# Reviewing a minibinder against a Magnetospirillum DjlA domain protein

The target is a co-chaperone DjlA N-terminal domain-containing protein from Magnetospirillum, shown as a sequence that may cover just one domain: MTPTDLTFDQCKAIAIFAFHMMVADHKAVQAEVRRVDWLEKQLGVEGKIAPAEYFAEPDIALFPDSRSRVALLAELYQVALADGYEHPDEHALLKRLIKAFLLPSITMSALNDWAHRPADSRPPLFEAVPLH

The starting design is an 87-residue minibinder: SLAVKLLLEAVDAHRDFLISNGVMTEKEFDDVYKAVKKKAEEKVEKARRAGRELSEEEYDDIYHLQVASSALFELPLQKRLRALGLN

This is the structural model for those sequences.
Amino acid sequence: MTPTDLTFDQCKAIAIFAFHMMVADHKAVQAEVRRVDWLEKQLGVEGKIAPAEYFAEPDIALFPDSRSRVALLAELYQVALADGYEHPDEHALLKRLIKAFLLPSITMSALNDWAHRPADSRPPLFEAVPLH
Amino acid sequence: SLAVKLLLEAVDAHRDFLISNGVMTEKEFDDVYKAVKKKAEEKVEKARRAGRELSEEEYDDIYHLQVASSALFELPLQKRLRALGLN
């Protein structure tokens, strides 16, 4: 996913949400910490999040449109799958976001299918996932 | 309360290591410590105002802050180790 469609604040929020997902089960494993570190690099926010900022869940109002909401969920689906969730929508944080965002079921189905594809065979996110 | 005291002692035990090895600045660590302390004390104050003991969920939330702080300290530590070629 490219960060060109997201604001800097949205990219920071995605990384902080990913951190909240990582710590939600009361376990901190090195692979998951490295996943968040890698995500920060891909989003261009490495070194830009003060350590204390991780302790507040980001405001979902930062993601007002379908495109930004799908971008956030796509990143978090990938984190959940890397953590071993077969069904990312069963993760408590993702359940809350999906309920709050109210995206069409066709959008959510396409997102789920996209996230389950091997990384080297995924098409660009917004070619695969209808936004309507 | 004892839960909050134990939490803050566990967090503070990392201070000298993180600062002396250049993993965090003193300000960054102190800001994390204050954020953890504030969140833990909010749970205790809520229970105190209600005239009750901490619930099991509130104890779990306080433990979660310890886990979260440990994970958070690991992020900059891994970056520092890579910068030094030790990882």
């Amino acid at each position: 996913m490219t960060p060109t469609d997201l604001t800097f604040d949205q990219c920071k929020a995605i990384a902080i949400f990913a951190f909240h997902m990582m710590v939600a089960d009361h376990k901190a494993v090195q692979a998951e910490v490295r996943r968040v570190d890698w995500l920060e690099k891909q989003l261009g926010v490495e070194g830009k999040i003060a350590p204390a900022e991780y302790f507040a869940e980001p405001d979902i109002a930062l993601f007002p449109d379908s495109r930004s909401r799908v971008a956030l969920l796509a990143e978090l689906y990938q984190v959940a799958l890397a953590d071993g969730y077969e069904h990312p929508d069963e993760h408590a944080l993702l359940k809350r976001l999906i309920k709050a965002f109210l995206l069409p079921s066709i959008t959510m189905s396409a997102l789920n299918d996209w996230a389950h594809r091997p990384a080297d065979s995924r098409p660009p996110l917004f070619e695969a996932v209808p936004l309507h | 309360s004892l839960a909050v005291k134990l939490l803050l002692e566990a967090v503070d035990a990392h201070r000298d290591f993180l600062i002396s090895n250049g993993v965090m600045t003193e300000k960054e660590f102190d800001d994390v410590y204050k954020a953890v302390k504030k969140k833990a004390e909010e749970k205790v104050e809520k229970a105190r105002r209600a005239g009750r003991e901490l619930s099991e969920e509130e104890y779990d939330d306080i433990y979660h802050l310890q886990v979260a702080s440990s994970a958070l300290f690991e992020l900059p530590l891994q970056k520092r180790l890579r910068a030094l070629g030790l990882n």

The site is mostly helical. The target's Phe19, Val23, Pro51, Tyr54 and Phe55 form a hydrophobic patch, with His26 to one side and Val33 and the acidic Asp37, Glu40 and Glu46 to the other. The binder meets this surface mainly with its second and third helices.

All structures and binding outcomes here are computed predictions, not measurements. Each design mutates the running best, initially the starting design, and is compared with it.

## 1. Leu72 to Glu

Changing the binder's Leu72 to Glu is computed to be unfavorable. Leu72, on helix 3, lies against the target's Phe19, Pro51, Tyr54 and Phe55, while the mutant has no reliable predicted placement. Burying a carboxylate among these rings probably costs hydration that nothing repays.

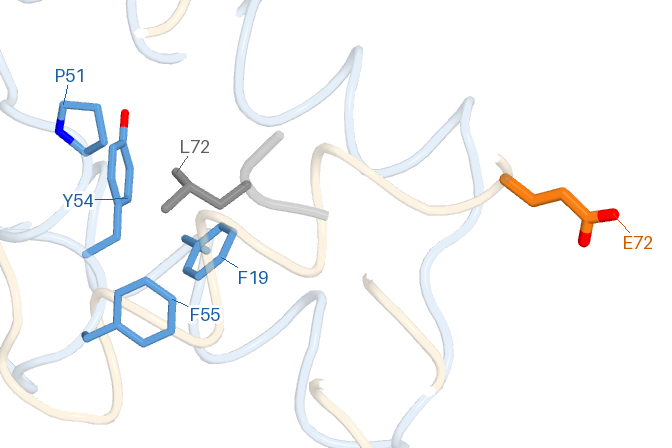
Leu72 to Glu, with the variant laid onto the earlier pose, shows the old side chain in gray, the new in orange and the target's Phe19, Pro51, Tyr54 and Phe55 in blue. Dashes in these pictures mark polar contacts in a single prediction; the text counts only contacts that most of the models share.

## 2. Lys79 to Phe

Replacing Lys79 with Phe, further along helix 3, is computed to be unfavorable. The lysine forms salt bridges with the target's Asp37 and Glu40 and touches Glu46. With Phe, the model cannot settle on a complex, plausibly because an uncharged ring leaves those acids without their partner.

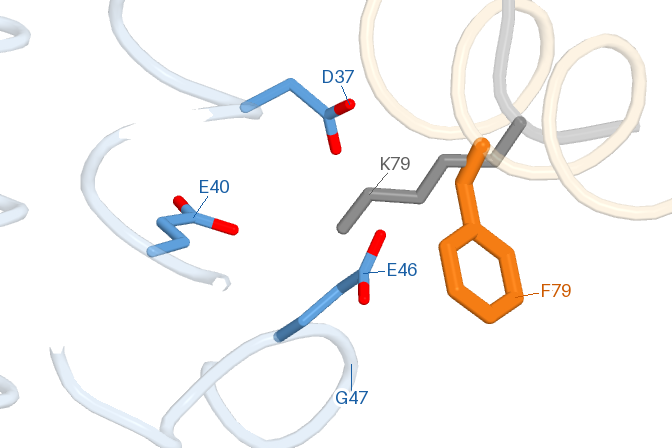
Lys79 to Phe is shown with the target's Asp37, Glu40, Glu46 and Gly47.

## 3. Leu72 to Tyr

Leu72 to Tyr is computed to be unfavorable. Leucine's fit against the target's Phe19, Pro51, Tyr54 and Phe55 gives way to an uncertain binding mode. Aromatic neighbors might seem to invite another ring, but tyrosine is longer, stiffer and tipped with a hydroxyl. Taken with the Glu result, this suggests a pocket suited to a medium-sized, fully nonpolar side chain.

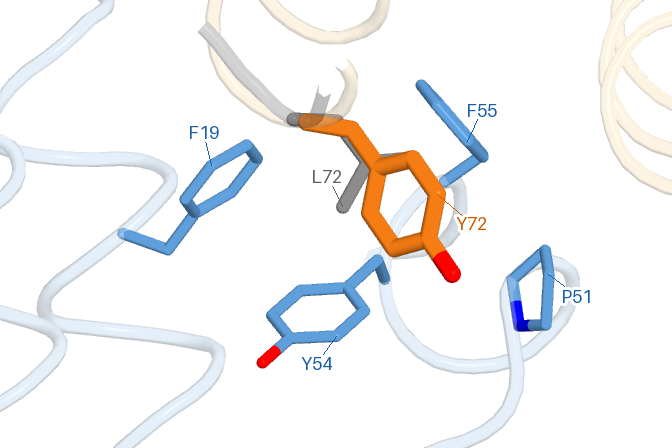
Leu72 to Tyr is shown with the target's Phe19, Pro51, Tyr54 and Phe55.

## 4. Ala68 to Glu

The mutation Ala68 to Glu, on helix 3, is computed to be unfavorable. Alanine's methyl group rests on the target's Val23, and no dependable pose emerges once it is replaced. Glutamate probably brings too much bulk and charge to a close, hydrophobic contact.

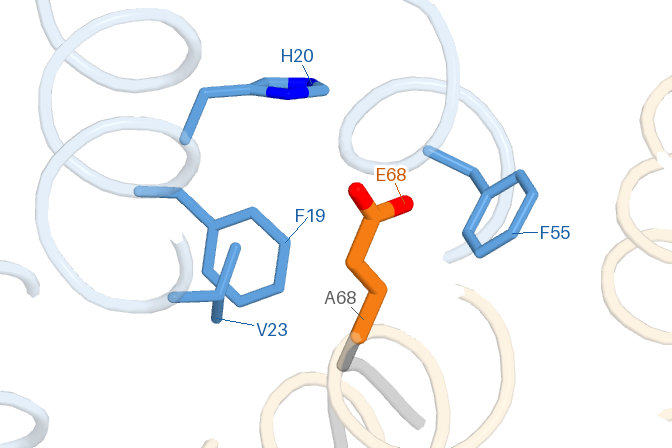
Ala68 to Glu is shown with the target's Phe19, His20, Val23 and Phe55.

## 5. Lys79 to Arg

Lys79 to Arg is computed to be strongly favorable, and this design becomes the running best. Arginine keeps the salt bridges to the target's Asp37 and Glu40 and adds one to Glu46, which lysine only touches. Its broad guanidinium group likely spans the acidic cluster better than a single amine does. Elsewhere, the binder's Val32 gains contact with the target's Ala52, while its Leu75 loses contact with Phe19.

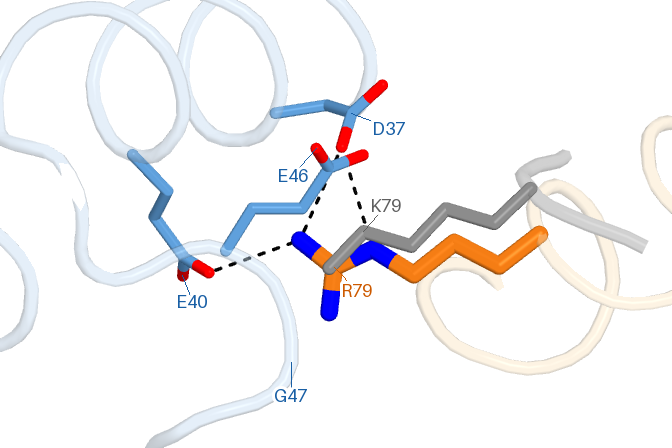
Lys79 to Arg is shown with the target's Asp37, Glu40, Glu46 and Gly47.

## 6. Ala35 to Val

On helix 2, Ala35 to Val is computed to be favorable and is carried forward. Alanine hardly reaches the target's Phe55, whereas valine sits against the ring, probably filling a hydrophobic gap. The binder's Leu75 also regains the target's Phe19. The gain comes even though the binder's Arg79 loses its salt bridges in this model, a reason not to lean too heavily on any single modelled contact.

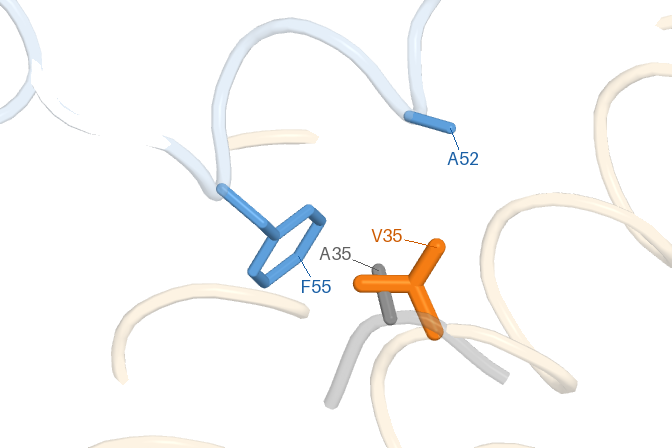
Ala35 to Val is shown with the target's Ala52 and Phe55.

## 7. Arg82 to Lys

Swapping Arg82 for Lys on helix 3 is computed to be unfavorable. Arginine pairs with the target's Asp37 and Glu46. Lysine loses both links yet stays near the like-charged Lys41 of the target, so its shorter reach may be a handicap in this setting.

The binder's Arg79 recovers its bridges to Asp37 and Glu40. However, its His64 loses a hydrogen bond to the backbone of the target's Val23, and its Leu75 leaves Phe19.

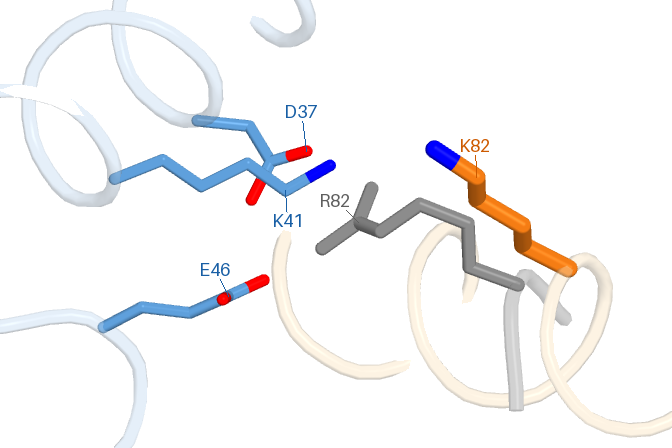
Arg82 to Lys is shown with the target's Asp37, Lys41 and Glu46.

## 8. Glu28 to Pro, Asp31 to Leu and Val67 to Ala

Together, Glu28 to Pro, Asp31 to Leu and Val67 to Ala are computed to be strongly unfavorable. In the running best, Glu28 and Asp31 on helix 2 respectively touch the target's Pro51 and graze its Ala52, while Val67 on helix 3 leans on its His26. The mutant cannot be placed with confidence. Proline could disturb the helix, leucine removes a charge and alanine offers less surface, but their effects cannot be separated here.

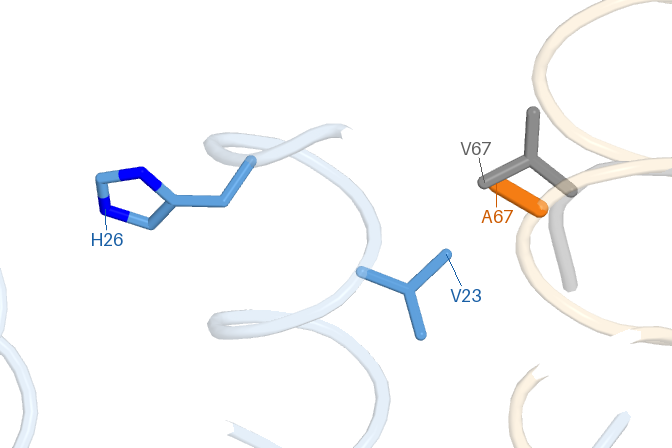
Val67 to Ala is shown with the target's Val23 and His26.

## 9. Val32 to Ala, Ala68 to Gly and Gln78 to Asp

Combining Val32 to Ala, Ala68 to Gly and Gln78 to Asp is computed to be highly unfavorable. Val32 on helix 2 covers the target's Pro51, Ala52 and Phe55, and Ala68 meets its Val23. Gln78 on helix 3 only skims the target's Gln30, Val33 and Asp37. No trustworthy complex is predicted after the changes. Reduced hydrophobic packing, a helix loosened by glycine and a new acid near Asp37 could all contribute.

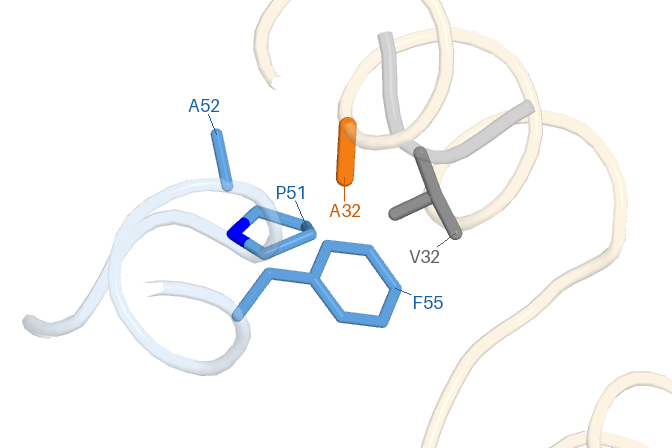
Val32 to Ala is shown with the target's Pro51, Ala52 and Phe55.

## 10. Asp31 to Phe

Asp31 to Phe is computed to be very unfavorable. The aspartate makes only glancing contact with the target's Ala52, yet the phenylalanine design has no well-defined pose. So small a contact does not account for so large a loss.

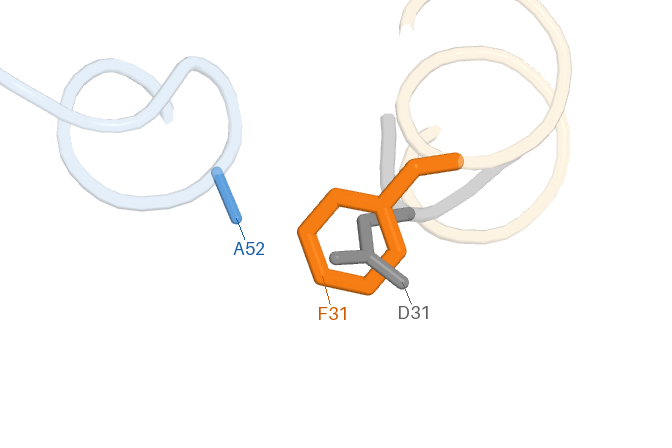
Asp31 to Phe is shown with the target's Ala52.

## 11. Asp31 to Val

With Val in place of Asp31, the change is computed to be strongly unfavorable. Valine brushes the target's Ala52 just as aspartate does, and the binder's Glu28 loses contact with the target's Pro51. These contacts explain little. Designs with Leu, Phe or Val here all fare much worse, although Leu is not tested alone, which suggests that this edge position needs polarity or charge.

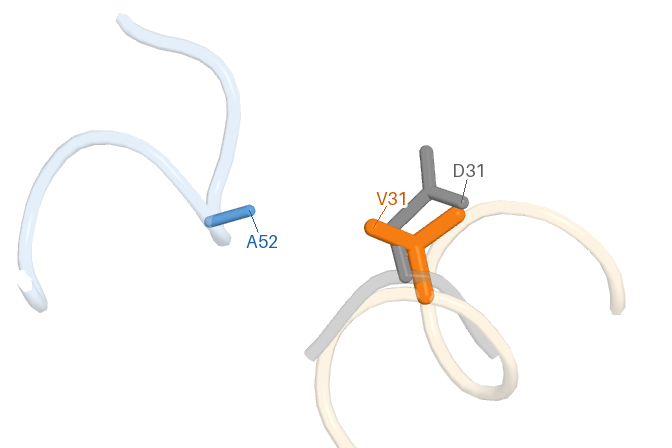
Asp31 to Val is shown with the target's Ala52.

## 12. Gln78 to Leu

Gln78 to Leu is computed to be favorable, giving a new running best. Where glutamine scarcely meets the target, leucine settles against its Arg34 and Asp37. Charged residues have nonpolar carbons too, and leucine probably packs along these. The binder's Arg79 regains its salt bridges to the target's Asp37 and Glu40, while its Leu75 loses Phe19.

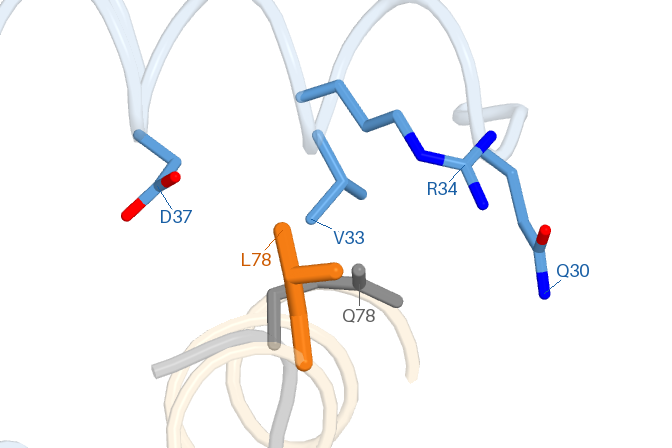
Gln78 to Leu is shown with the target's Gln30, Val33, Arg34 and Asp37.

## 13. His64 to Asn, Pro76 to Leu and Arg82 to Lys

The helix 3 mutations His64 to Asn, Pro76 to Leu and Arg82 to Lys are jointly computed to be favorable, and all are carried forward. Asn64 keeps histidine's hydrogen bond and packing with the target's His26 but gives up contact with Val23. Leu76 reaches the target's Pro51, where proline has no consistent partner, and may also make the helix more regular. The binder's Val67 and Ala68 gain contacts with the target's Val23 and Phe55, respectively.

Lys82 now keeps the bridges to the target's Asp37 and Glu46, without arginine's close approach to Lys41. The same mutation is unfavorable alone in design 7, so either its effect depends on context or the other mutations outweigh it. None can be credited individually.

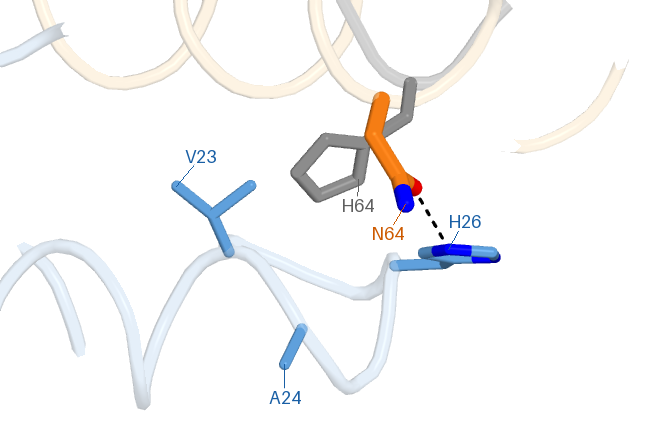
His64 to Asn is shown with the target's Val23, Ala24 and His26.

## 14. Ala68 to Val, Leu72 to Arg and Leu78 to Ile

As a set, Ala68 to Val, Leu72 to Arg and Leu78 to Ile are computed to be highly unfavorable. Val68 loses the target's Phe55 and only grazes Val23. Arg72 keeps the target's Phe19 and Phe55 and reaches Val23, but abandons Pro51 and Tyr54. Ile78 trades the target's Arg34 and Asp37 for a faint touch on Val33.

The binder also loses the Asn64 hydrogen bond to His26, the Val67 contact with Val23 and the Glu74 contact with Val33. A charge in the hydrophobic patch is a plausible cause, consistent with design 1, but the two new beta-branched residues may also unsettle the helix.

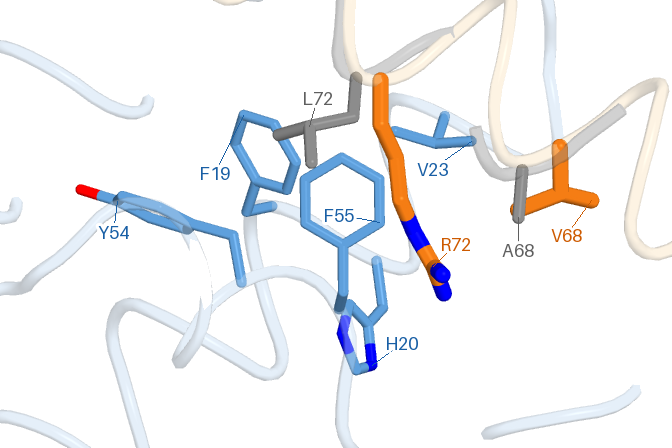
Leu72 to Arg and Ala68 to Val, with the old binder laid onto the new pose, are shown with the target's Phe19, His20, Val23, Tyr54 and Phe55.

## 15. Leu78 to Tyr

Leu78 to Tyr is computed to be roughly neutral, so leucine stays. Tyrosine keeps the contacts with the target's Arg34 and Asp37 and adds Val33, which the binder's Glu74 loses. The position seems to have room for a ring, though the exchange brings no clear benefit.

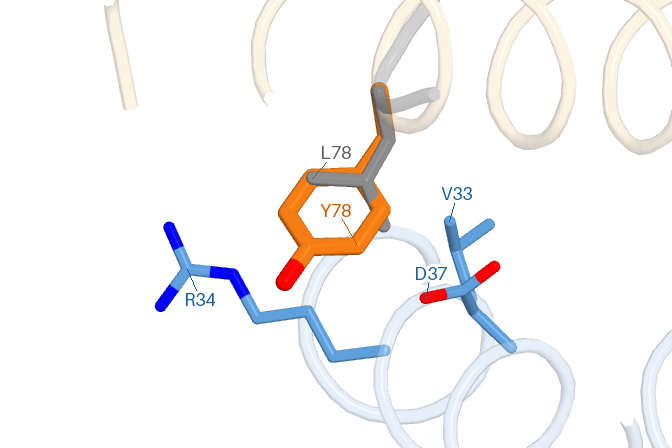
Leu78 to Tyr is shown with the target's Val33, Arg34 and Asp37.

## 16. Ala71 to Asp

On helix 3, Ala71 to Asp is computed to make little difference, and the running best stands. Alanine touches the target's Phe19, while aspartate also reaches Met22 and Val23. Contact with the target's Val33 passes from the binder's Glu74 to its Leu78. The added packing may offset the cost of placing a charge beside nonpolar residues.

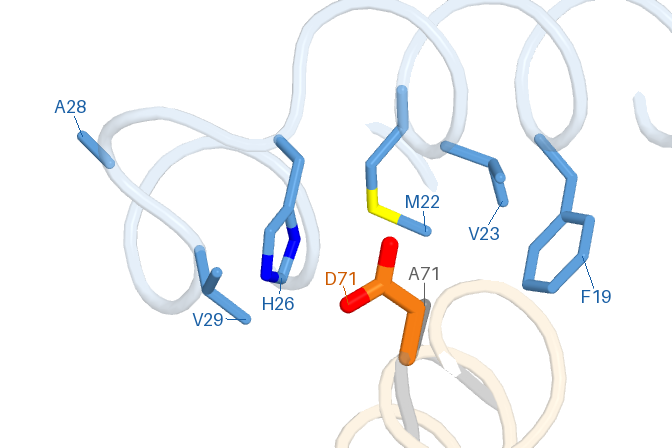
Ala71 to Asp is shown with the target's Phe19, Met22, Val23, His26, Ala28 and Val29.

## The final design

Design 13 is the overall best, carrying Ala35 to Val, His64 to Asn, Pro76 to Leu, Gln78 to Leu, Lys79 to Arg and Arg82 to Lys. It is computed to be far more favorable than the starting design, with a confidently predicted interface.

Its sequence is: SLAVKLLLEAVDAHRDFLISNGVMTEKEFDDVYKVVKKKAEEKVEKARRAGRELSEEEYDDIYNLQVASSALFELLLLRRLKALGLN

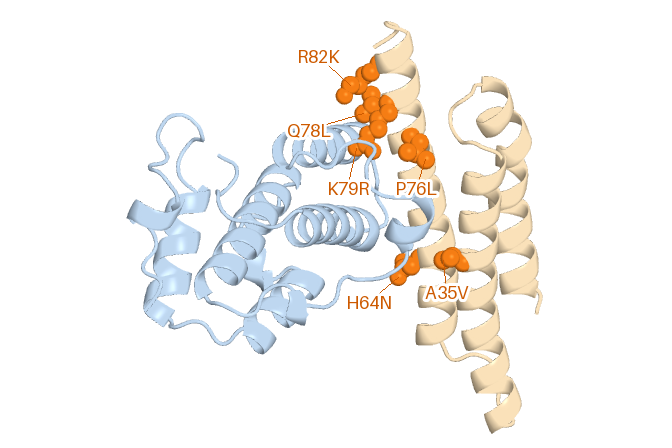
The final complex shows the target in pale blue, the binder in pale orange and the side chains that differ from the start as orange spheres.

## What this target wants from a binder

The predictions favor aliphatic side chains over the target's hydrophobic patch. The binder's Leu72 sits at the center, with a small Ala68 beside it. Val32, Val35 and Val36 surround the target's Phe55, and Leu76 reaches Pro51, though its benefit is not isolated.

At the target's acidic cluster, the predictions favor positive charge, especially Arg at binder position 79. Either Arg or Lys at 82 can form salt bridges, depending on context. Leu or Tyr suits position 78, against the target's Arg34 and Asp37. At the other end, His or Asn at 64 supplies a hydrogen bond to the target's His26.

The predictions argue against charge or tyrosine at binder position 72, glutamate at 68, phenylalanine at 79 and hydrophobic replacements for Asp31, however minor its contact looks. Extra contacts alone, as with Asp71, do not ensure better predicted binding.